The starting design is a 92-residue minibinder modelled against the phosphocarrier protein HPr from Vallitalea.

Target sequence: MLMKSFIIRAETGLHARPATLFINKSKEFSSEIKVIKNKKEADGKKFLQVLSLGVLKDDLIYLKINGNDEKEAMSALEKLIINNFAV

Starting binder sequence: DIVEEFDEGFDQIEKNYDEGVAQGDDEKVIKENEAIIESLKKAAKSFLKDDPKGASKIFKRIKKFEKRVKKLKKKYKKKKGKKEDEEEEENN

Predicted starting complex, target first:
Amino acid sequence: MLMKSFIIRAETGLHARPATLFINKSKEFSSEIKVIKNKKEADGKKFLQVLSLGVLKDDLIYLKINGNDEKEAMSALEKLIINNFAV
Amino acid sequence: DIVEEFDEGFDQIEKNYDEGVAQGDDEKVIKENEAIIESLKKAAKSFLKDDPKGASKIFKRIKKFEKRVKKLKKKYKKKKGKKEDEEEEENN
């Protein structure tokens, strides 16, 4: 199990295209992916759950990833977030 | 089922709303849920374009929730206005 924190810098927060990119990337992996904000938890593979967190620009989130490919999943999602969802 | 996914997401949104209000974070709850409402409208319009009955149901639920957020915003503004009025009376 891996857990890391990130600050979301996207202007829309984790909504619109950033949210879509995050969900699609998360679905590439078999690991369980949880997004945490202010003690609220969402399944990182479920679009509406992630939206429910209301993540805005400059918000702090945690990723909690558990599974056989957890290292690869964390690396890929970290890269996506750090590059500000530029693809 | 897309409508079911929306209903489940709404359940979580309302739970998060209630918790945020209980914590006294009204300004943050308002900002977060205004962004959520805009995203829900766009998602519902896109994902339910071929299901008018499902879309109608989901937009009705969005509208109800939007009214809750507007009520909270009015209460928050009234609190701020009441503070300003009290300050003016004290200075007079």

The binder rests on its first two helices. From helix 1, F6 lies against target L48, Q12 and I13 against target S52, and N16 against target K40 while hydrogen-bonding to the S52 backbone.

From helix 2, E32 forms a salt bridge with target K37 and touches target G54 and L56, close to the like charge of target D59. Binder A35 meets target H15, and I36 covers target S52 and G54. Binder S39 hydrogen-bonds to that histidine and touches target L51, while binder F47 meets the target's own F47.

All structures and outcomes here are computed, with nothing measured at the bench. Each candidate changes the running best, initially this design, and is compared with it.

## Candidate 1: F6I + S39I

The F6I + S39I variant is predicted to bind far less well than the running best. It has no reliable pose, so explanations are inferences from the old contacts. Isoleucine cannot make serine's hydrogen bond to target H15, and it offers target L48 less surface than phenylalanine does. Either could matter.

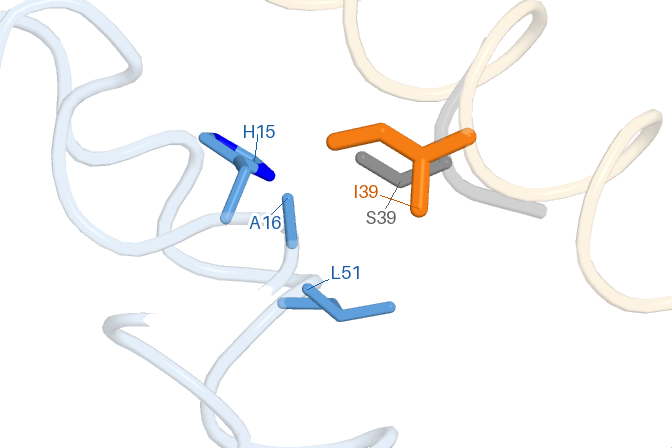
S39I laid onto the earlier pose near target H15, A16 and L51, with the old side chain gray, the new one orange and target residues blue. The close-ups each come from a single predicted structure, whose polar contacts are dashed; the description keeps to bonds found in a majority of the models.

## Candidate 2: I13S + I36E

With I13S + I36E in place, modelled engagement of the target is much worse, and the binder finds no dependable placement. Both isoleucines lay against target S52. Serine removes nonpolar bulk, and glutamate brings a charge to the surface by target G54 with no obvious partner.

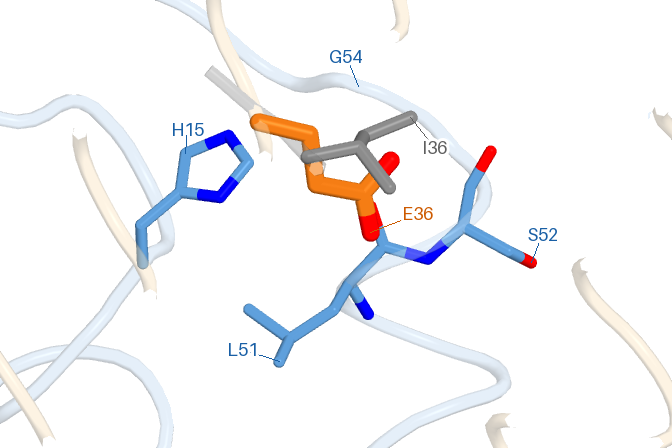
I36E with target H15, L51, S52 and G54.

## Candidate 3: A35T + A43F

Under A35T + A43F, predicted binding is worse. Binder T35 keeps target H15 and adds target L56, which binder E32 stops touching. Binder F43 reaches target F47 and L48, where alanine only grazed the former. Perhaps threonine crowds its neighbourhood, but the pair cannot be separated, and the added contacts bring no net benefit.

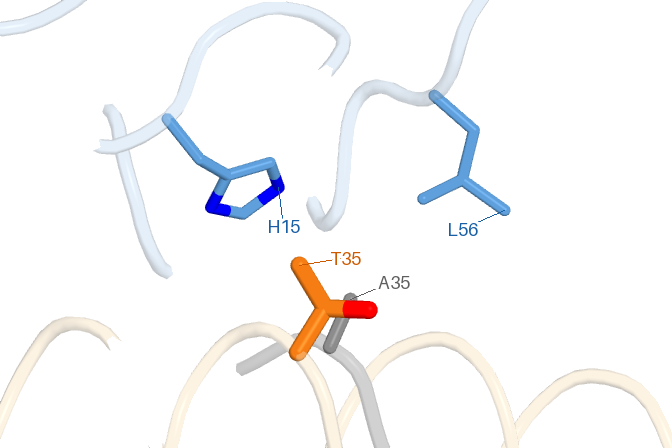
A35T with target H15 and L56.

## Candidate 4: F6L + K28P

The binding outlook for F6L + K28P is likely negative. Binder L6 still meets target L48, while P28 gives up lysine's faint contact with target K37 and N38. Binder I36 and L40 gain contacts with target L51 and L48, respectively. The cost may come from losing the aromatic ring, or from proline, which lacks the backbone hydrogen a helix uses.

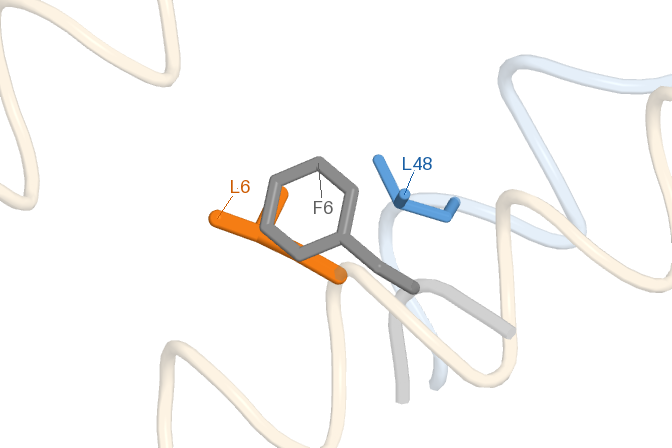
F6L with target L48.

## Candidate 5: E5R + E32D

Our model estimates that E5R + E32D sharply diminishes binding, leaving no trustworthy pose. Binder E5 only brushed target L48, so suspicion falls more on position 32. Aspartate keeps the charge but is one carbon shorter, and may struggle to reach target K37. The charge reversal at position 5 could also contribute.

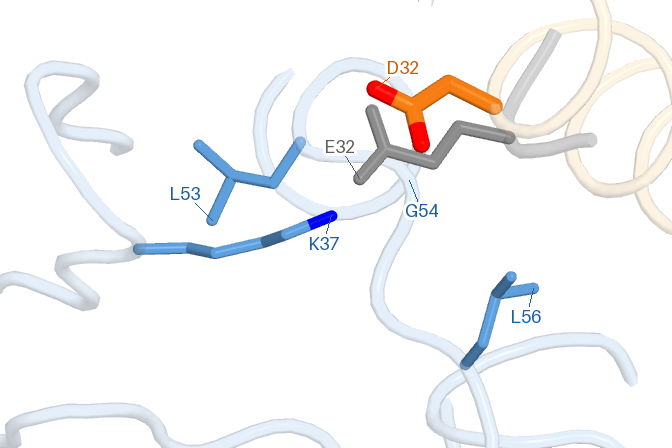
E32D with target K37, L53, G54 and L56.

## Candidate 6: E32W + S39Q

The model suggests that E32W + S39Q leaves affinity far lower than before, and it cannot place the binder with confidence. Tryptophan cannot form the salt bridge to target K37. Glutamine can hydrogen-bond, but may be too long for serine's space between target H15 and L51.

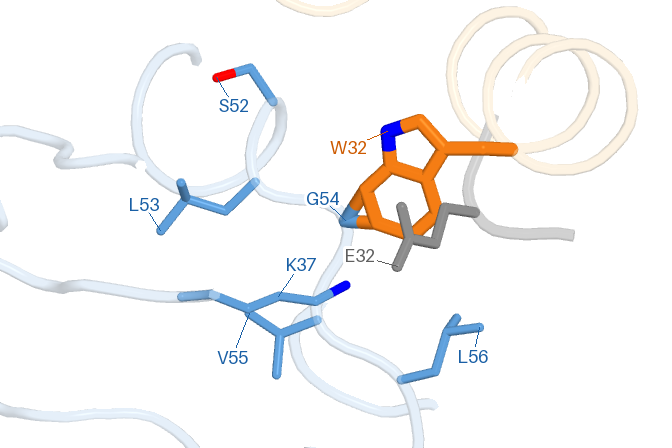
E32W with target K37, G54, L56 and neighbouring residues.

## Candidate 7: Q12T + I13M

The Q12T + I13M variant underperforms the running best in predicted binding. Binder T12 stays on target S52, but M13 hardly reaches it. Helix 1 trades N16's hydrogen bond to that serine for one from the G9 backbone, and binder E8 gains a salt bridge to target K46. Flexible methionine may fit less snugly than branched isoleucine.

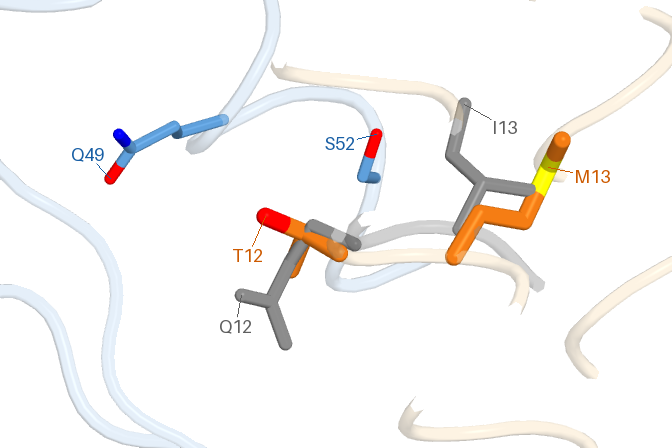
Q12T + I13M with target Q49 and S52.

## Candidate 8: Q12L + A43Y

With Q12L + A43Y in place, the target is predicted to be engaged about as well as by the running best. Binder L12 adds target Q49 to its S52 contact, and Y43 lies against target F47 and L48. Binder S39 also gains a hydrogen bond to the target A16 backbone. These positions seem to have room for such side chains, though opposing effects could cancel. Neither change is kept.

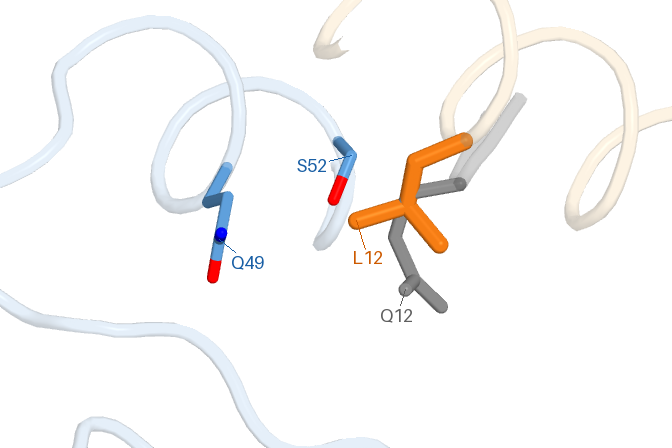
Q12L with target Q49 and S52.

## Candidate 9: E32W + S39M

Under E32W + S39M, computed binding is much worse, with no settled pose. As in candidate 6, the salt bridge to target K37 is impossible, and methionine is a poor hydrogen-bond partner for target H15. Because both candidates share E32W, they say little about position 39 on its own.

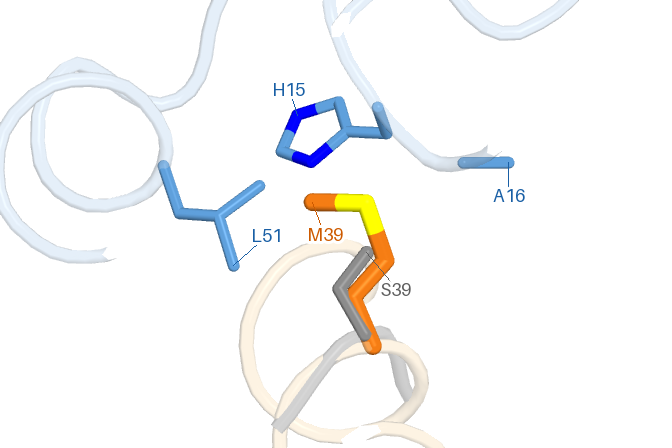
S39M laid onto the earlier pose near target H15, A16 and L51.

## Candidate 10: F6M + A35L

For F6M + A35L, the predicted effect on binding is negative. Binder M6 still touches target L48, and L35 still touches target H15. New contacts appear too, including binder K31 with target L56, so contacts alone do not explain the decline. Alongside candidates 3 and 4, it suggests a preference for phenylalanine at 6, alanine at 35, or both.

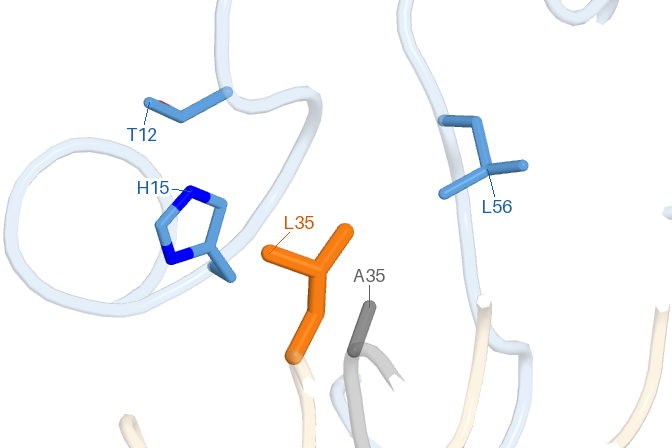
A35L with target T12, H15 and L56.

## Candidate 11: I13L + E32M

Our model estimates that I13L + E32M greatly weakens binding, and no convincing pose emerges. Leucine keeps isoleucine's size but moves its branch, which may alter the fit on target S52. Methionine has roughly glutamate's reach without its charge. Taken with aspartate and tryptophan, this suggests that pairing with target K37 needs both length and charge.

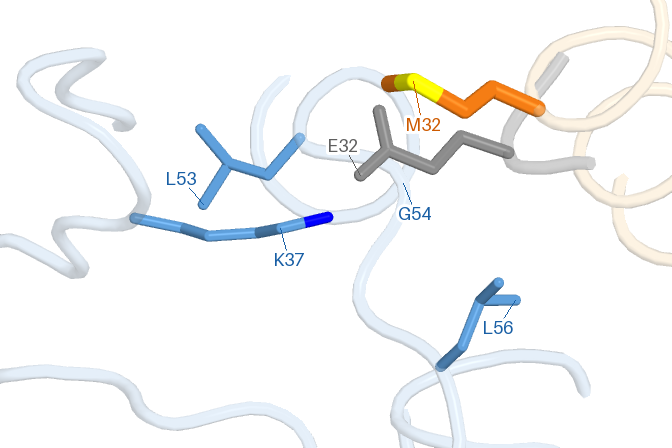
E32M with target K37, L53, G54 and L56.

## Candidate 12: N16I + A35S

The model puts affinity far lower after N16I + A35S, with the binder's position uncertain. Isoleucine removes the side-chain hydrogen bond to the target S52 backbone and sets a nonpolar group beside charged target K40. Serine adds a hydroxyl where alanine's methyl met target H15. Either polarity switch might be responsible.

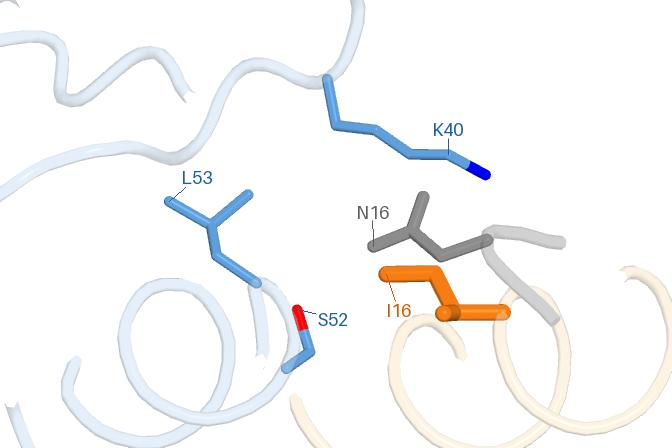
N16I with target K40, S52 and L53.

## Candidate 13: F6H + I13V

The F6H + I13V variant's predicted binding falls short of the running best. Binder H6 and V13 keep the same partners, target L48 and S52, so the contact pattern offers no explanation. Both side chains are smaller and histidine is more polar, so they plausibly bury less nonpolar surface.

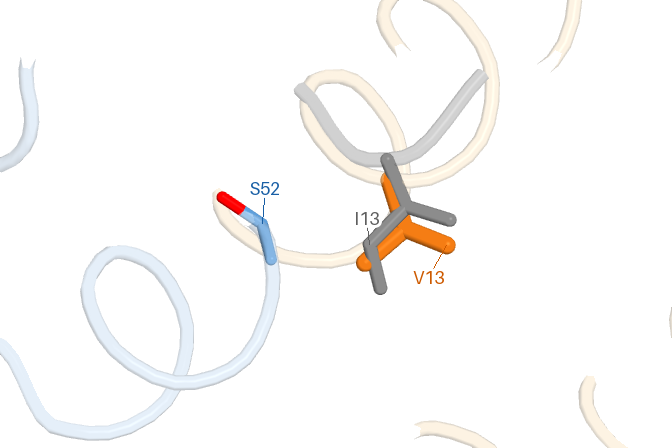
I13V with target S52.

## Candidate 14: I13Y + I36Y

With I13Y + I36Y in place, the target is engaged far more poorly in the model, which yields no firm pose. Both isoleucines sat against target S52, and two large rings may not fit there. With candidate 2, this suggests a patch suited to medium-sized nonpolar side chains.

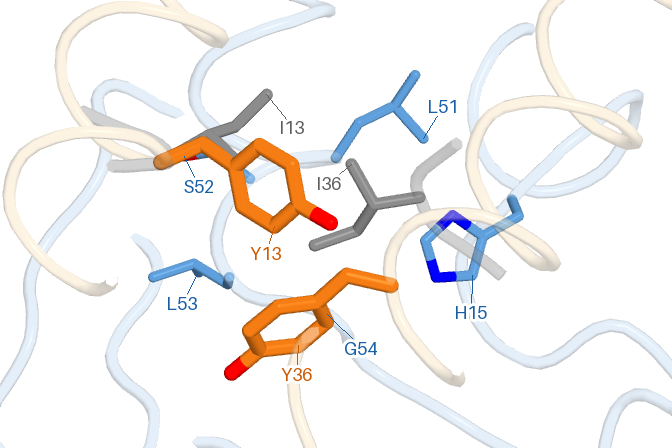
I36Y + I13Y with target H15, L51, S52, L53 and G54.

## Candidate 15: L40F + K80H

Under L40F + K80H, predicted binding is better, and this becomes the running best. Binder L40 only grazed target L48, whereas F40 rests on both L48 and L51. Position 80, in helix 3, has no lasting target contact before or after. The ring filling space over the leucines is therefore the likelier cause, though it is not tested alone.

Binder K28 also gains a salt bridge to target D59. Binder Q12's contact with target S52 and N16's hydrogen bond to its backbone both disappear, so neither seems essential.

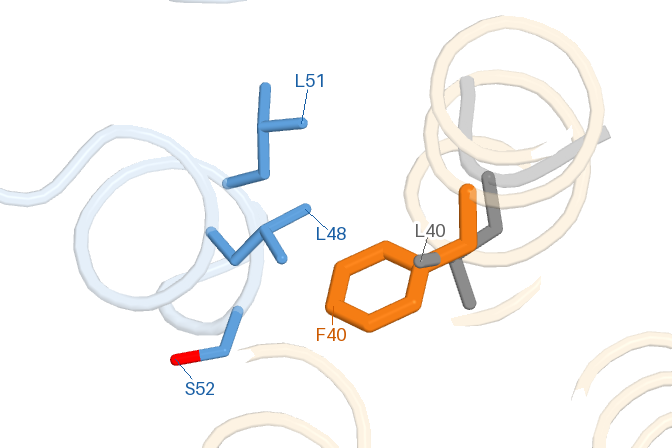
L40F with target L48, L51 and S52.

## Candidate 16: E5Q + G9A

The binding outlook for E5Q + G9A, added to L40F + K80H, is likely positive, and both changes are kept. Binder G9 barely reached target S52, while A9 sets a methyl against target L48. Alanine also favors a helix more than glycine does. Binder Q5 only brushes L48, as glutamate did, so G9A is the easier explanation, although removing a charge may help.

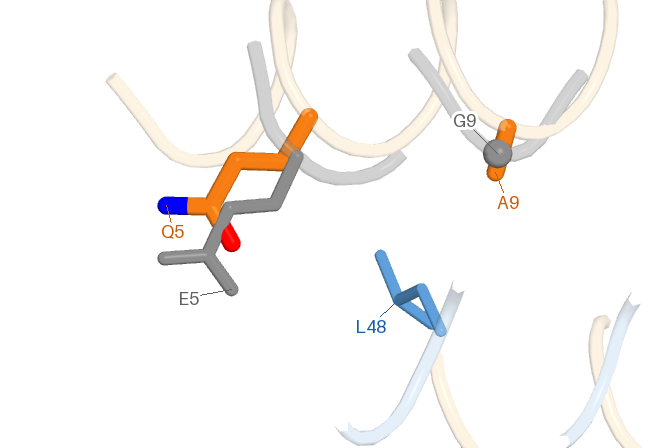
G9A + E5Q with target L48.

## The final design

The overall best carries E5Q + G9A + L40F + K80H. Its predicted binding is far better than the start's, with a confidently modelled interface. Here binder F40 also touches target S52, and binder E19 forms a salt bridge with target K40.

Final binder sequence: DIVEQFDEAFDQIEKNYDEGVAQGDDEKVIKENEAIIESFKKAAKSFLKDDPKGASKIFKRIKKFEKRVKKLKKKYKKKHGKKEDEEEEENN

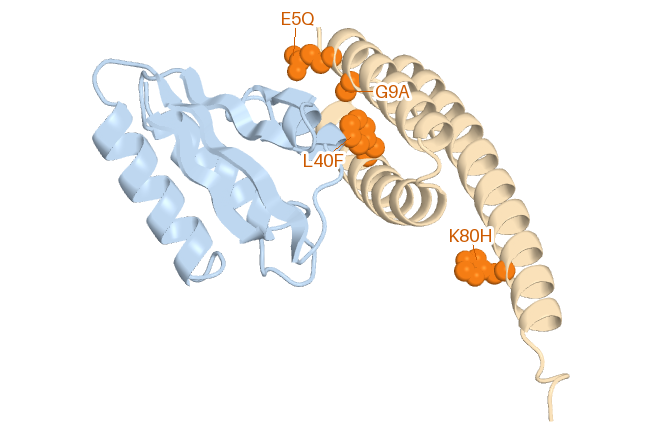
The final complex, with the target pale blue, the binder pale orange and side chains that differ from the start as orange spheres.

## What this target wants

The predictions favor nonpolar cover over the target's helical F47, L48, L51 and S52. The binder supplies phenylalanines at 6, 40 and 47, alanine at 9, and isoleucines at 13 and 36. Aromatic bulk at 43 adds contacts without an evident gain.

Around that core, the predictions favor a full-length glutamate at binder position 32 for target K37, and a small alanine at 35 and hydrogen-bonding serine at 39 for target H15. Polar binder N16 and acidic E19 suit target K40.

They disfavor shortening or neutralizing position 32, enlarging 35 or 39, replacing the phenylalanine at 6, and swapping either isoleucine for something polar or bulky. Proline in helix 2 is also suspect. Since every change comes paired with another, these preferences for individual positions remain inferences.